Interviewer: The target is a carrier domain-containing protein from Magnetococcaceae: MQQATIAAILAEAITELNRQLPAESRLQSQDSETILVGEGGVLDSLSLITLFVAVEEQLQEQLDLSLSLLDAMADEGNMAHFHTLGRLTQWLVEQA

The starting binder is an antibody Fv: VH: EVQLVESGGGLVQPGGSLRLSCAASGFDISSKLMHWVRQAPGKGLEWVASIVELVGETYYADSVKGRFTISADTSKNTAYLQMNSLRAEDTAVYYCARDELSRGQRLAYWGQGTLVTVSS VL: DIQMTQSPSSLSASVGDRVTITCRASQSISSYLAWYQQKPGKAPKLLIYSASNLQSGVPSRFSGSRSGTDFTLTISSLQPEDFATYYCQQMYSDPLTFGQGTKVEIK

Folding the sequences together gives this model.
Amino acid sequence: MQQATIAAILAEAITELNRQLPAESRLQSQDSETILVGEGGVLDSLSLITLFVAVEEQLQEQLDLSLSLLDAMADEGNMAHFHTLGRLTQWLVEQA
Amino acid sequence: EVQLVESGGGLVQPGGSLRLSCAASGFDISSKLMHWVRQAPGKGLEWVASIVELVGETYYADSVKGRFTISADTSKNTAYLQMNSLRAEDTAVYYCARDELSRGQRLAYWGQGTLVTVSS
Amino acid sequence: DIQMTQSPSSLSASVGDRVTITCRASQSISSYLAWYQQKPGKAPKLLIYSASNLQSGVPSRFSGSRSGTDFTLTISSLQPEDFATYYCQQMYSDPLTFGQGTKVEIK
Repeated sequence: MQQATIAAILAEAITELNRQLPAESRLQSQDSETILVGEGGVLDSLSLITLFVAVEEQLQEQLDLSLSLLDAMADEGNMAHFHTLGRLTQWLVEQA
Repeated sequence: EVQLVESGGGLVQPGGSLRLSCAASGFDISSKLMHWVRQAPGKGLEWVASIVELVGETYYADSVKGRFTISADTSKNTAYLQMNSLRAEDTAVYYCARDELSRGQRLAYWGQGTLVTVSS
Repeated sequence: DIQMTQSPSSLSASVGDRVTITCRASQSISSYLAWYQQKPGKAPKLLIYSASNLQSGVPSRFSGSRSGTDFTLTISSLQPEDFATYYCQQMYSDPLTFGQGTKVEIK
């Protein structure tokens, strides 16, 4: 799987999420250590679901990869993969 | 109108350094996958490096790892390629290109390139 | 790494000829392939993406097709402005590799 393409899908999903958020709540230039899920996470639950749905749609459309990120995150032992942007990016690369 | 303009090419000695710039207009560079692609004189195209600034991800071809650094400055809407420890085989025209994902991944936008010559 | 083997390396053709250029991937890349045209001193120009989709503004005489790991760019009736070098690029897996190019020259 293409790491750069996965990163770009995440960036486009973040851009779309930001259009729906007030300016003070938007994700800005981020790095691989940005916390998505867990203590210190920057998104509320609705925003996180919105992001995951956008990523799922892009993965299917661009890479023909069917995943449910919410189901994957809920599976025992997978939560750690969703902790940061970098962890999620690497985990997604492994699923392709 | 999407435009990409490379600059910073020139003549440099082996072992030297050079920084290339890719000034973008018509879109926010930080949210797009950006590439550097090079072409040695009379040769084909070779991918060099990529960045997605918004998510903090960078990628490099094996031939340049440890020597080249891709970066972006969102306040200037510009991507950079810092090239260190230059070698004769790095001689090429360097293009920046924007990836486009919707309806199929492709390099739809290219700058006109900047020439880097590594020679004694 | 996925190798893209492009053939022929060069060809000579006359205006009006049907021209066919082939890329073969060293493994399956699905339909994740783009075709580019490059004229001397110019940047590459995107022609085809996803193996068969025509980029906006590209003349309809250009078409692309896939059969397994073989991909074909066809110019149905070569025009004077089509003398150039053509490259394929796989978009399936890092590194995003290009074919070595096919130069189309006037006969």

Where do they meet?

Designer: Mainly along the target's first helix, around Ala4, Ala7, Ala8 and Ala11, and near Gln30 and Gln62. Binder residues carry HC or LC, for heavy or light chain, numbered sequentially along each; all others are the target's. Every structure and outcome here is computed, not measured.

Interviewer: The first candidate has HC Leu101 to Phe, HC Gln105 to Asn and HC Leu107 to Ile. Does predicted binding rise?

Designer: Yes, it rises, making this the current lead. In CDR-H3, HC Phe101 keeps leucine's contact with Ala8 and Ile9 and rests against Gln62, replacing a backbone hydrogen bond. HC Asn105 retains the hydrogen bond to Thr5 and also nestles against it, while HC 107 has no lasting contact either way. A closer fit to the helix may explain the gain, though no mutation is isolated.

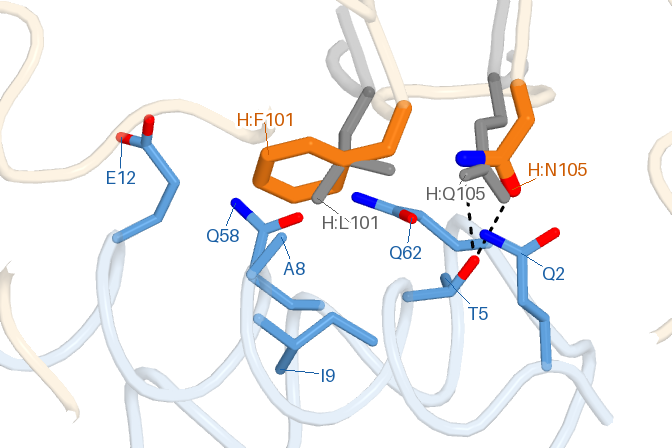
HC Leu101 to Phe and HC Gln105 to Asn near Thr5, Ala8, Ile9 and Gln62, with old side chains gray, new ones orange and target residues blue. Here and below, any dashes link polar atoms that lie close in one sampled model; the text goes by what most predictions agree on, which may be fewer bonds.

Interviewer: Are HC Leu54 to Phe, HC Ser102 to Arg and LC Met91 to Leu bad news for predicted binding?

Designer: Yes, very bad news: no reliable complex emerges. HC Leu54, in CDR-H2, lies against Ala11 and Ile14 and makes a backbone hydrogen bond with Gln30, while the other two only graze the target. A ring may be too bulky there, but any of the three could be responsible.

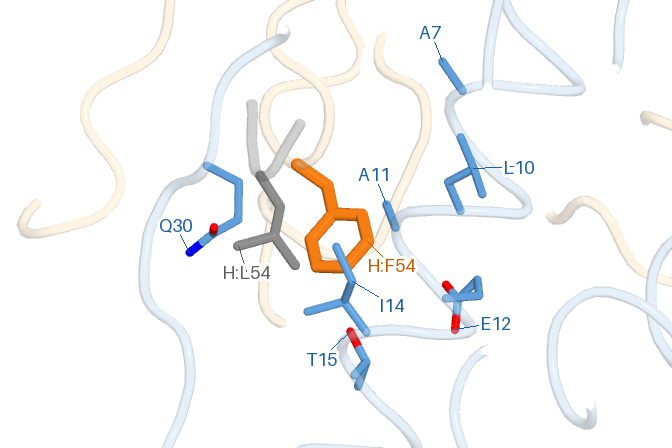
HC Leu54 to Phe, overlaid on the earlier pose, near Ala11, Ile14 and Gln30.

Interviewer: Classify HC Leu33 to Glu, HC Glu53 to Arg and LC Asp94 to Glu: enhancing, neutral or detrimental?

Designer: Strongly detrimental to predicted affinity, with no dependable placement. HC Leu33 covers Ala4, and putting a charge against that methyl group is plausibly costly. HC Glu53 only brushes Ser29, and LC Asp94 skims Gln2 and Gln3.

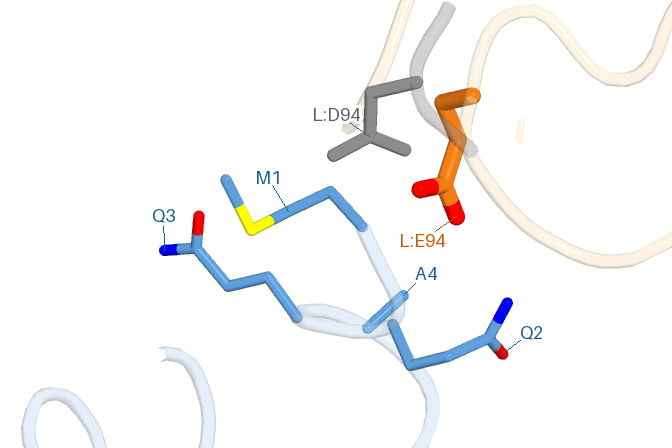
LC Asp94 to Glu beside Gln2 and Gln3.

Interviewer: Do HC Arg103 to Gly, LC Ser30 to Arg and LC Tyr92 to Asn push predicted affinity up or down?

Designer: Up, and this becomes the current lead. HC Arg103 only grazes Glu61 and Gln62, whereas glycine hydrogen-bonds to Gln62 through its backbone, perhaps helped by its flexibility. LC Arg30 comes just within reach of Gln2 and Leu63, and LC Asn92 gives up tyrosine's backbone bond with Gln2. Elsewhere, HC Glu57 gains Thr89 and HC Leu54 loses its bond with Gln30.

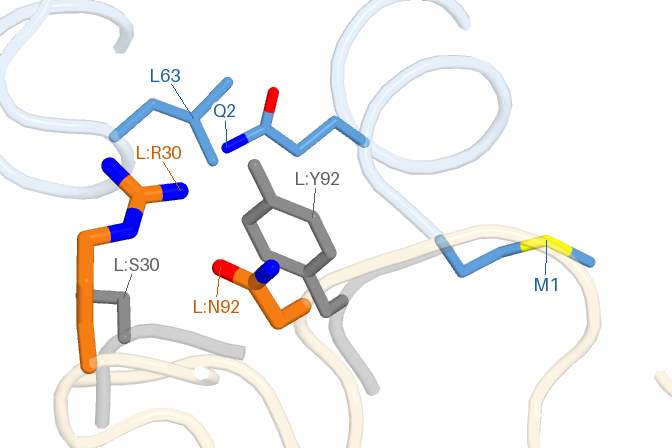
LC Tyr92 to Asn and LC Ser30 to Arg near Met1, Gln2 and Leu63.

Interviewer: With HC Glu57 to Thr and HC Phe101 to Leu, is modelled binding tightened or loosened?

Designer: Loosened, by the look of it. HC Glu57 lies against Ala7 and Thr89, but the shorter threonine hardly reaches Ala7. HC Leu101 keeps Ala8 and Ile9 and makes a backbone bond to Gln62, yet loses the ring's packing against Glu12, Gln58 and Gln62. The HC Gly103 bond goes too. Both smaller side chains seem to leave surface uncovered.

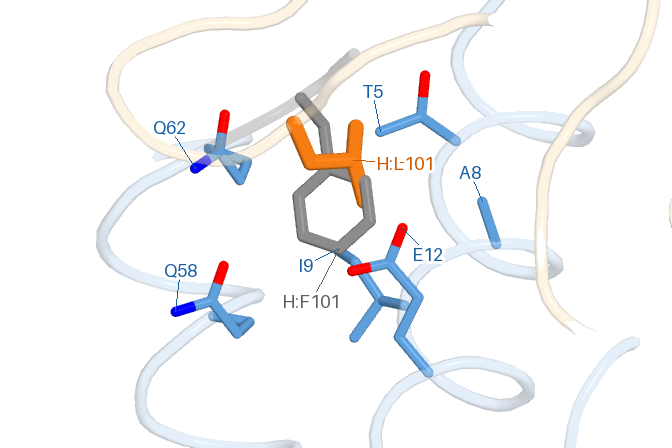
HC Phe101 to Leu among Ala8, Ile9, Glu12, Gln58 and Gln62.

Interviewer: Do HC Glu53 to Ala and HC Asp99 to Gly give better predicted affinity than the current lead has?

Designer: No, far poorer, and the binding mode becomes uncertain. HC Glu53 only skims Gln30 and HC Asp99 has no lasting contact, so the contacts don't explain it. Glycine at the base of CDR-H3 might unsettle that loop.

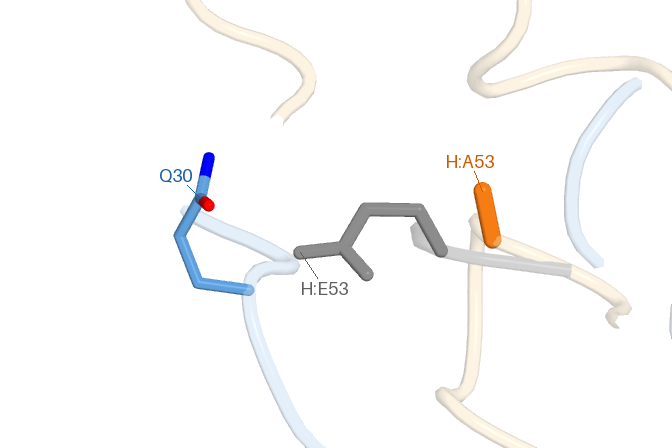
HC Glu53 to Ala, overlaid on the earlier pose, near Gln30.

Interviewer: Does predicted binding rise after LC Pro95 to Ala?

Designer: No, it falls sharply, leaving no trustworthy arrangement. This CDR-L3 proline makes no persistent contact with the target. Its ring restricts the backbone, so I infer that it holds the loop in shape beside the target's N-terminus.

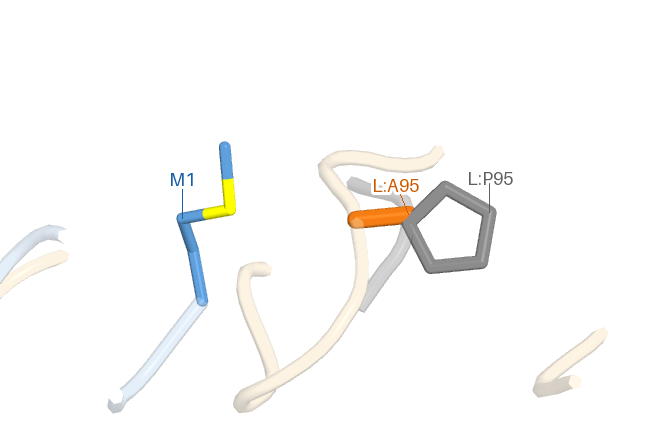
LC Pro95 to Ala, overlaid on the earlier pose, with Met1.

Interviewer: Are HC Tyr59 to Pro, HC Ser102 to Phe and LC Tyr32 to Lys bad news?

Designer: Yes, predicted binding is much worse, with no convincing fit. In the current lead, HC Tyr59 lies over Gln3 and Ala4, LC Tyr32 hydrogen-bonds to the Gln62 backbone, and HC Ser102 brushes Gln62. Proline could distort its strand and phenylalanine could crowd Gln62, but these effects can't be separated.

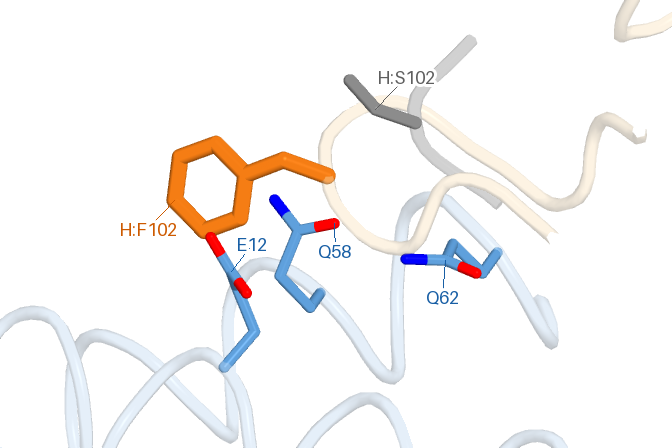
HC Ser102 to Phe near Glu12, Gln58 and Gln62.

Interviewer: How would you classify HC Leu54 to Ala, HC Phe101 to Leu and HC Gly103 to Arg?

Designer: Severely detrimental in the prediction, which cannot settle on a complex. Alanine would cover less of Ala11 and Ile14, and the other two mutations undo the ring and glycine beside Gln62. The starting design docks with both HC Leu101 and HC Arg103, which casts suspicion on HC Ala54 without proving it.

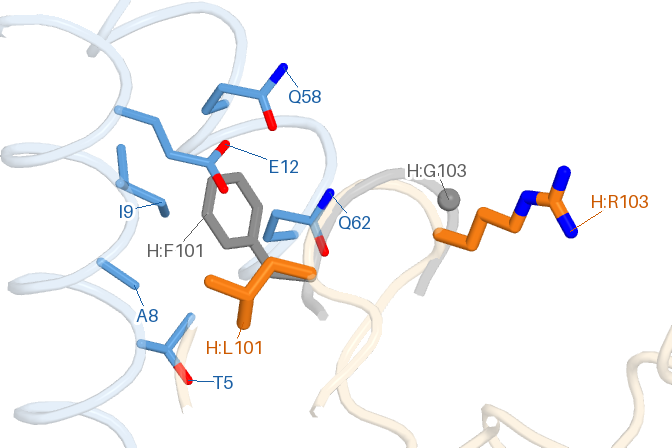
HC Phe101 to Leu and HC Gly103 to Arg near Ile9, Glu12 and Gln62.

Interviewer: Does LC Leu96 to Phe move expected affinity up or down?

Designer: Far down, and the antibody's position becomes doubtful. LC Leu96 sits against Met1. Phenylalanine is hydrophobic too, so the likely problem is shape: a rigid ring may not fit between Met1 and the surrounding antibody.

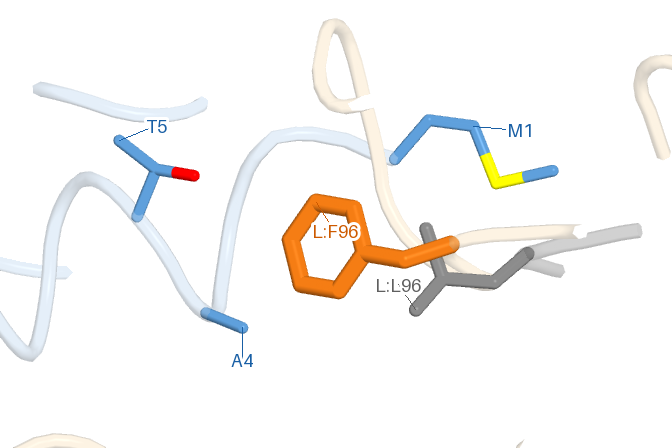
LC Leu96 to Phe near Met1, Ala4 and Thr5.

Interviewer: Do HC Gly56 to Arg and LC Tyr32 to Leu tighten or loosen predicted binding?

Designer: They appear to tighten it, and this is now the current lead. HC Gly56 merely skirts Asp31 and Ser32, whereas the long arginine donates a hydrogen bond to the Ser29 backbone in that loop. LC Leu32 loses tyrosine's bond to Gln62, and the HC Gly103 bond also goes. However, LC Arg30 bonds to the Leu63 backbone, HC Ser31 meets Thr15 and HC Leu33 regains Ala8. The gains apparently outweigh the losses.

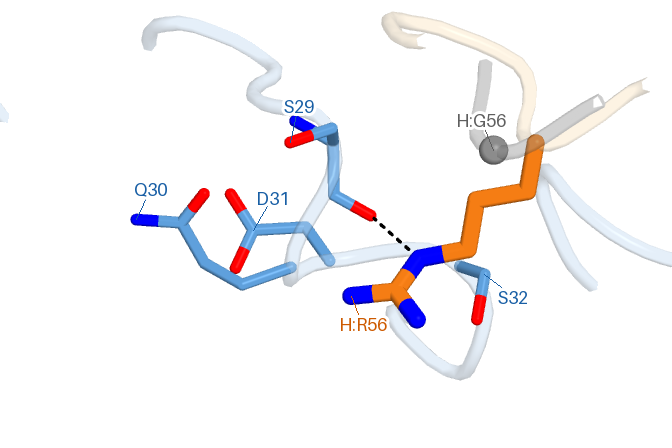
HC Gly56 to Arg beside Ser29, Gln30, Asp31 and Ser32.

Interviewer: Do HC Val52 to Phe, HC Gly104 to Asn and LC Asn92 to Glu improve on the current lead's predicted affinity?

Designer: No, it is far poorer, without a credible docking. HC Val52 sits against Ala7 and Ala8, whose tiny side chains let the helix come close, probably leaving little room for a ring. HC Gly104 only grazes Gln62, and LC Asn92 skims Met1 and Gln2, though either mutation could contribute.

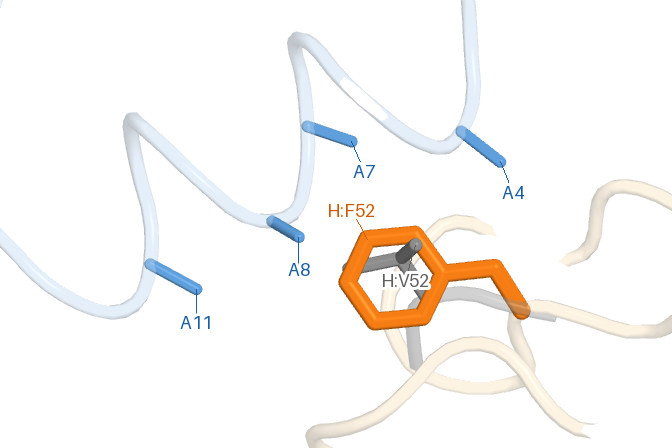
HC Val52 to Phe facing Ala4, Ala7, Ala8 and Ala11.

Interviewer: Does modelled binding rise with HC Leu33 to Val and HC Phe101 to Leu?

Designer: No, it drops steeply, and no firm placement remains. HC Leu33 spans Ala4 and Ala8, while HC Phe101 extends from Ala8 to Gln62. Shrinking both may withdraw too much cover from the helix.

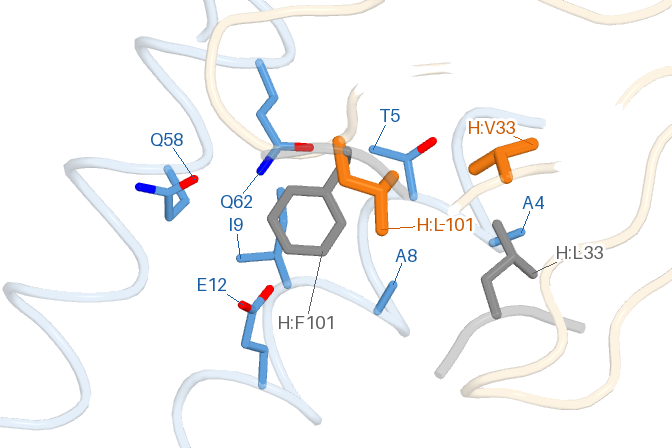
HC Phe101 to Leu and HC Leu33 to Val near Ala4, Ala8, Ile9 and Gln62.

Interviewer: Are HC Ser31 to Leu and HC Tyr59 to Ile bad news for expected binding?

Designer: Yes, very bad, with the complex left unresolved. HC Ser31 sits against Thr15, where leucine may crowd. HC Tyr59 now hydrogen-bonds to the Gln3 backbone as well as covering Gln3 and Ala4, and isoleucine has neither its hydroxyl nor its flat face.

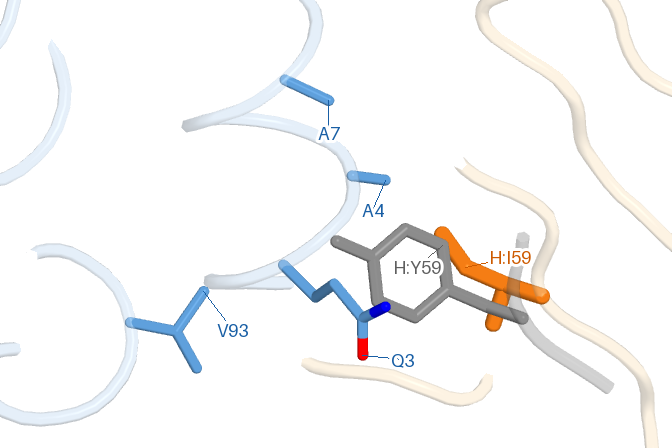
HC Tyr59 to Ile near Gln3, Ala4 and Ala7.

Interviewer: Is HC Phe101 to Tyr enhancing, neutral or detrimental?

Designer: Enhancing for predicted affinity, so it becomes the current lead. The ring keeps Ala8, Ile9, Glu12 and Gln62, adds Thr5, and gives up Gln58 and its backbone bond to Gln62. Tyrosine also hydrogen-bonds to Glu12, and HC Gly103 regains its bond to Gln62, although LC Arg30 loses Leu63. This lone mutation suggests that a hydroxyl suits the spot where hydrophobic surface meets a carboxylate.

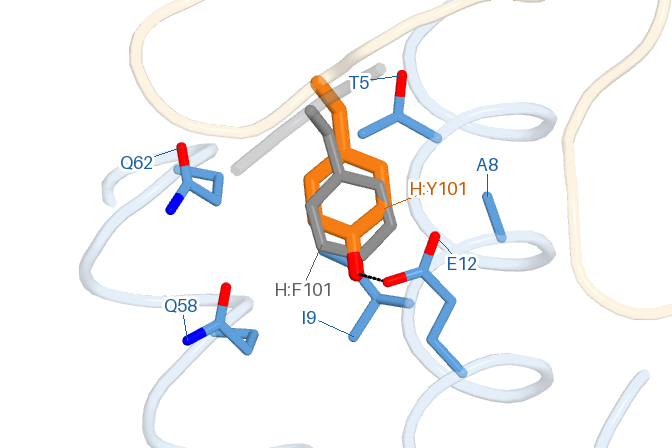
HC Phe101 to Tyr among Thr5, Ala8, Ile9, Glu12 and Gln62.

Interviewer: Do HC Tyr59 to Met and HC Gly104 to Glu send predicted affinity up or down?

Designer: Sharply down, with no reliable bound arrangement. Methionine cannot reproduce tyrosine's bond to the Gln3 backbone, and glutamate adds bulk and charge where glycine just skims Gln62. Either could be the cause.

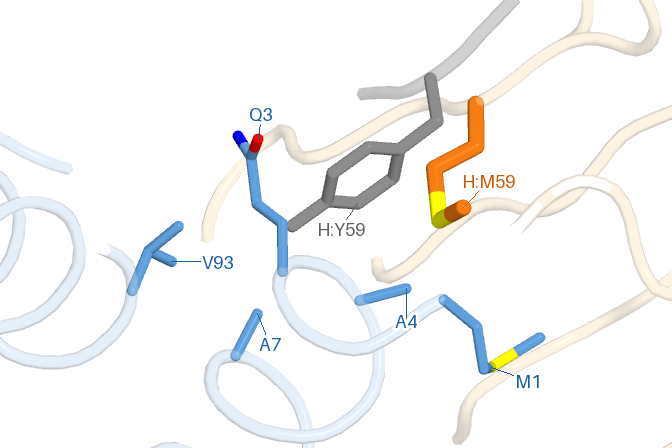
HC Tyr59 to Met near Gln3, Ala4 and Ala7.

Interviewer: Which design is best overall?

Designer: The one that introduces HC Tyr101. It also carries HC Arg56, HC Gly103, HC Asn105, HC Ile107, LC Arg30, LC Leu32 and LC Asn92. Its interface is confidently modelled, and its predicted binding is far better than the start's.

Its sequence is: VH: EVQLVESGGGLVQPGGSLRLSCAASGFDISSKLMHWVRQAPGKGLEWVASIVELVRETYYADSVKGRFTISADTSKNTAYLQMNSLRAEDTAVYYCARDEYSGGNRIAYWGQGTLVTVSS VL: DIQMTQSPSSLSASVGDRVTITCRASQSIRSLLAWYQQKPGKAPKLLIYSASNLQSGVPSRFSGSRSGTDFTLTISSLQPEDFATYYCQQMNSDPLTFGQGTKVEIK

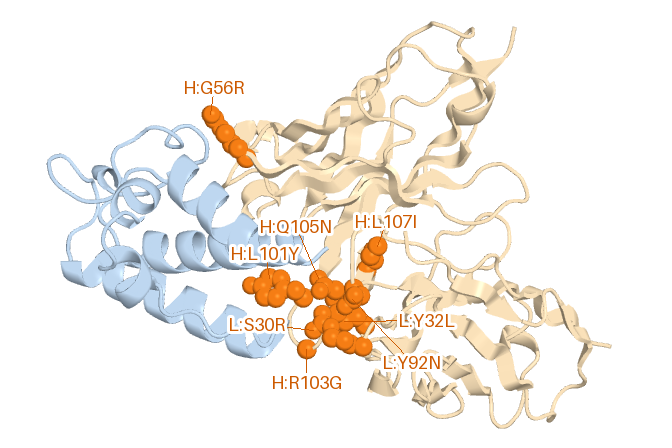
The whole final complex, target pale blue and binder pale orange, with side chains that differ from the start as orange spheres.

Interviewer: What does this target want from a binder?

Designer: The predictions favor medium-sized aliphatic side chains along the alanine-rich helix face, at HC Leu33, HC Val52, HC Leu54 and HC Val55, with LC Leu96 against Met1. They favor tyrosines that both pack and hydrogen-bond, at HC 59 beside Gln3 and HC 101 beside Glu12. Around the rim, the best design uses polar contacts: HC Lys32 forms a salt bridge with Glu12, HC Glu53 and HC Arg56 bond to Ser29, HC Asn105 to Thr5, and the HC Gly103 backbone to Gln62. The long HC Glu57 reaches Thr89 and Val93.

The clearest things to avoid are alanine at LC 95 and phenylalanine at LC 96. More tentatively, since these mutations come in groups, the predictions disfavor resizing or charging the aliphatic patch, replacing HC Tyr59, shrinking HC 101 and enlarging HC Ser102 or HC Gly104.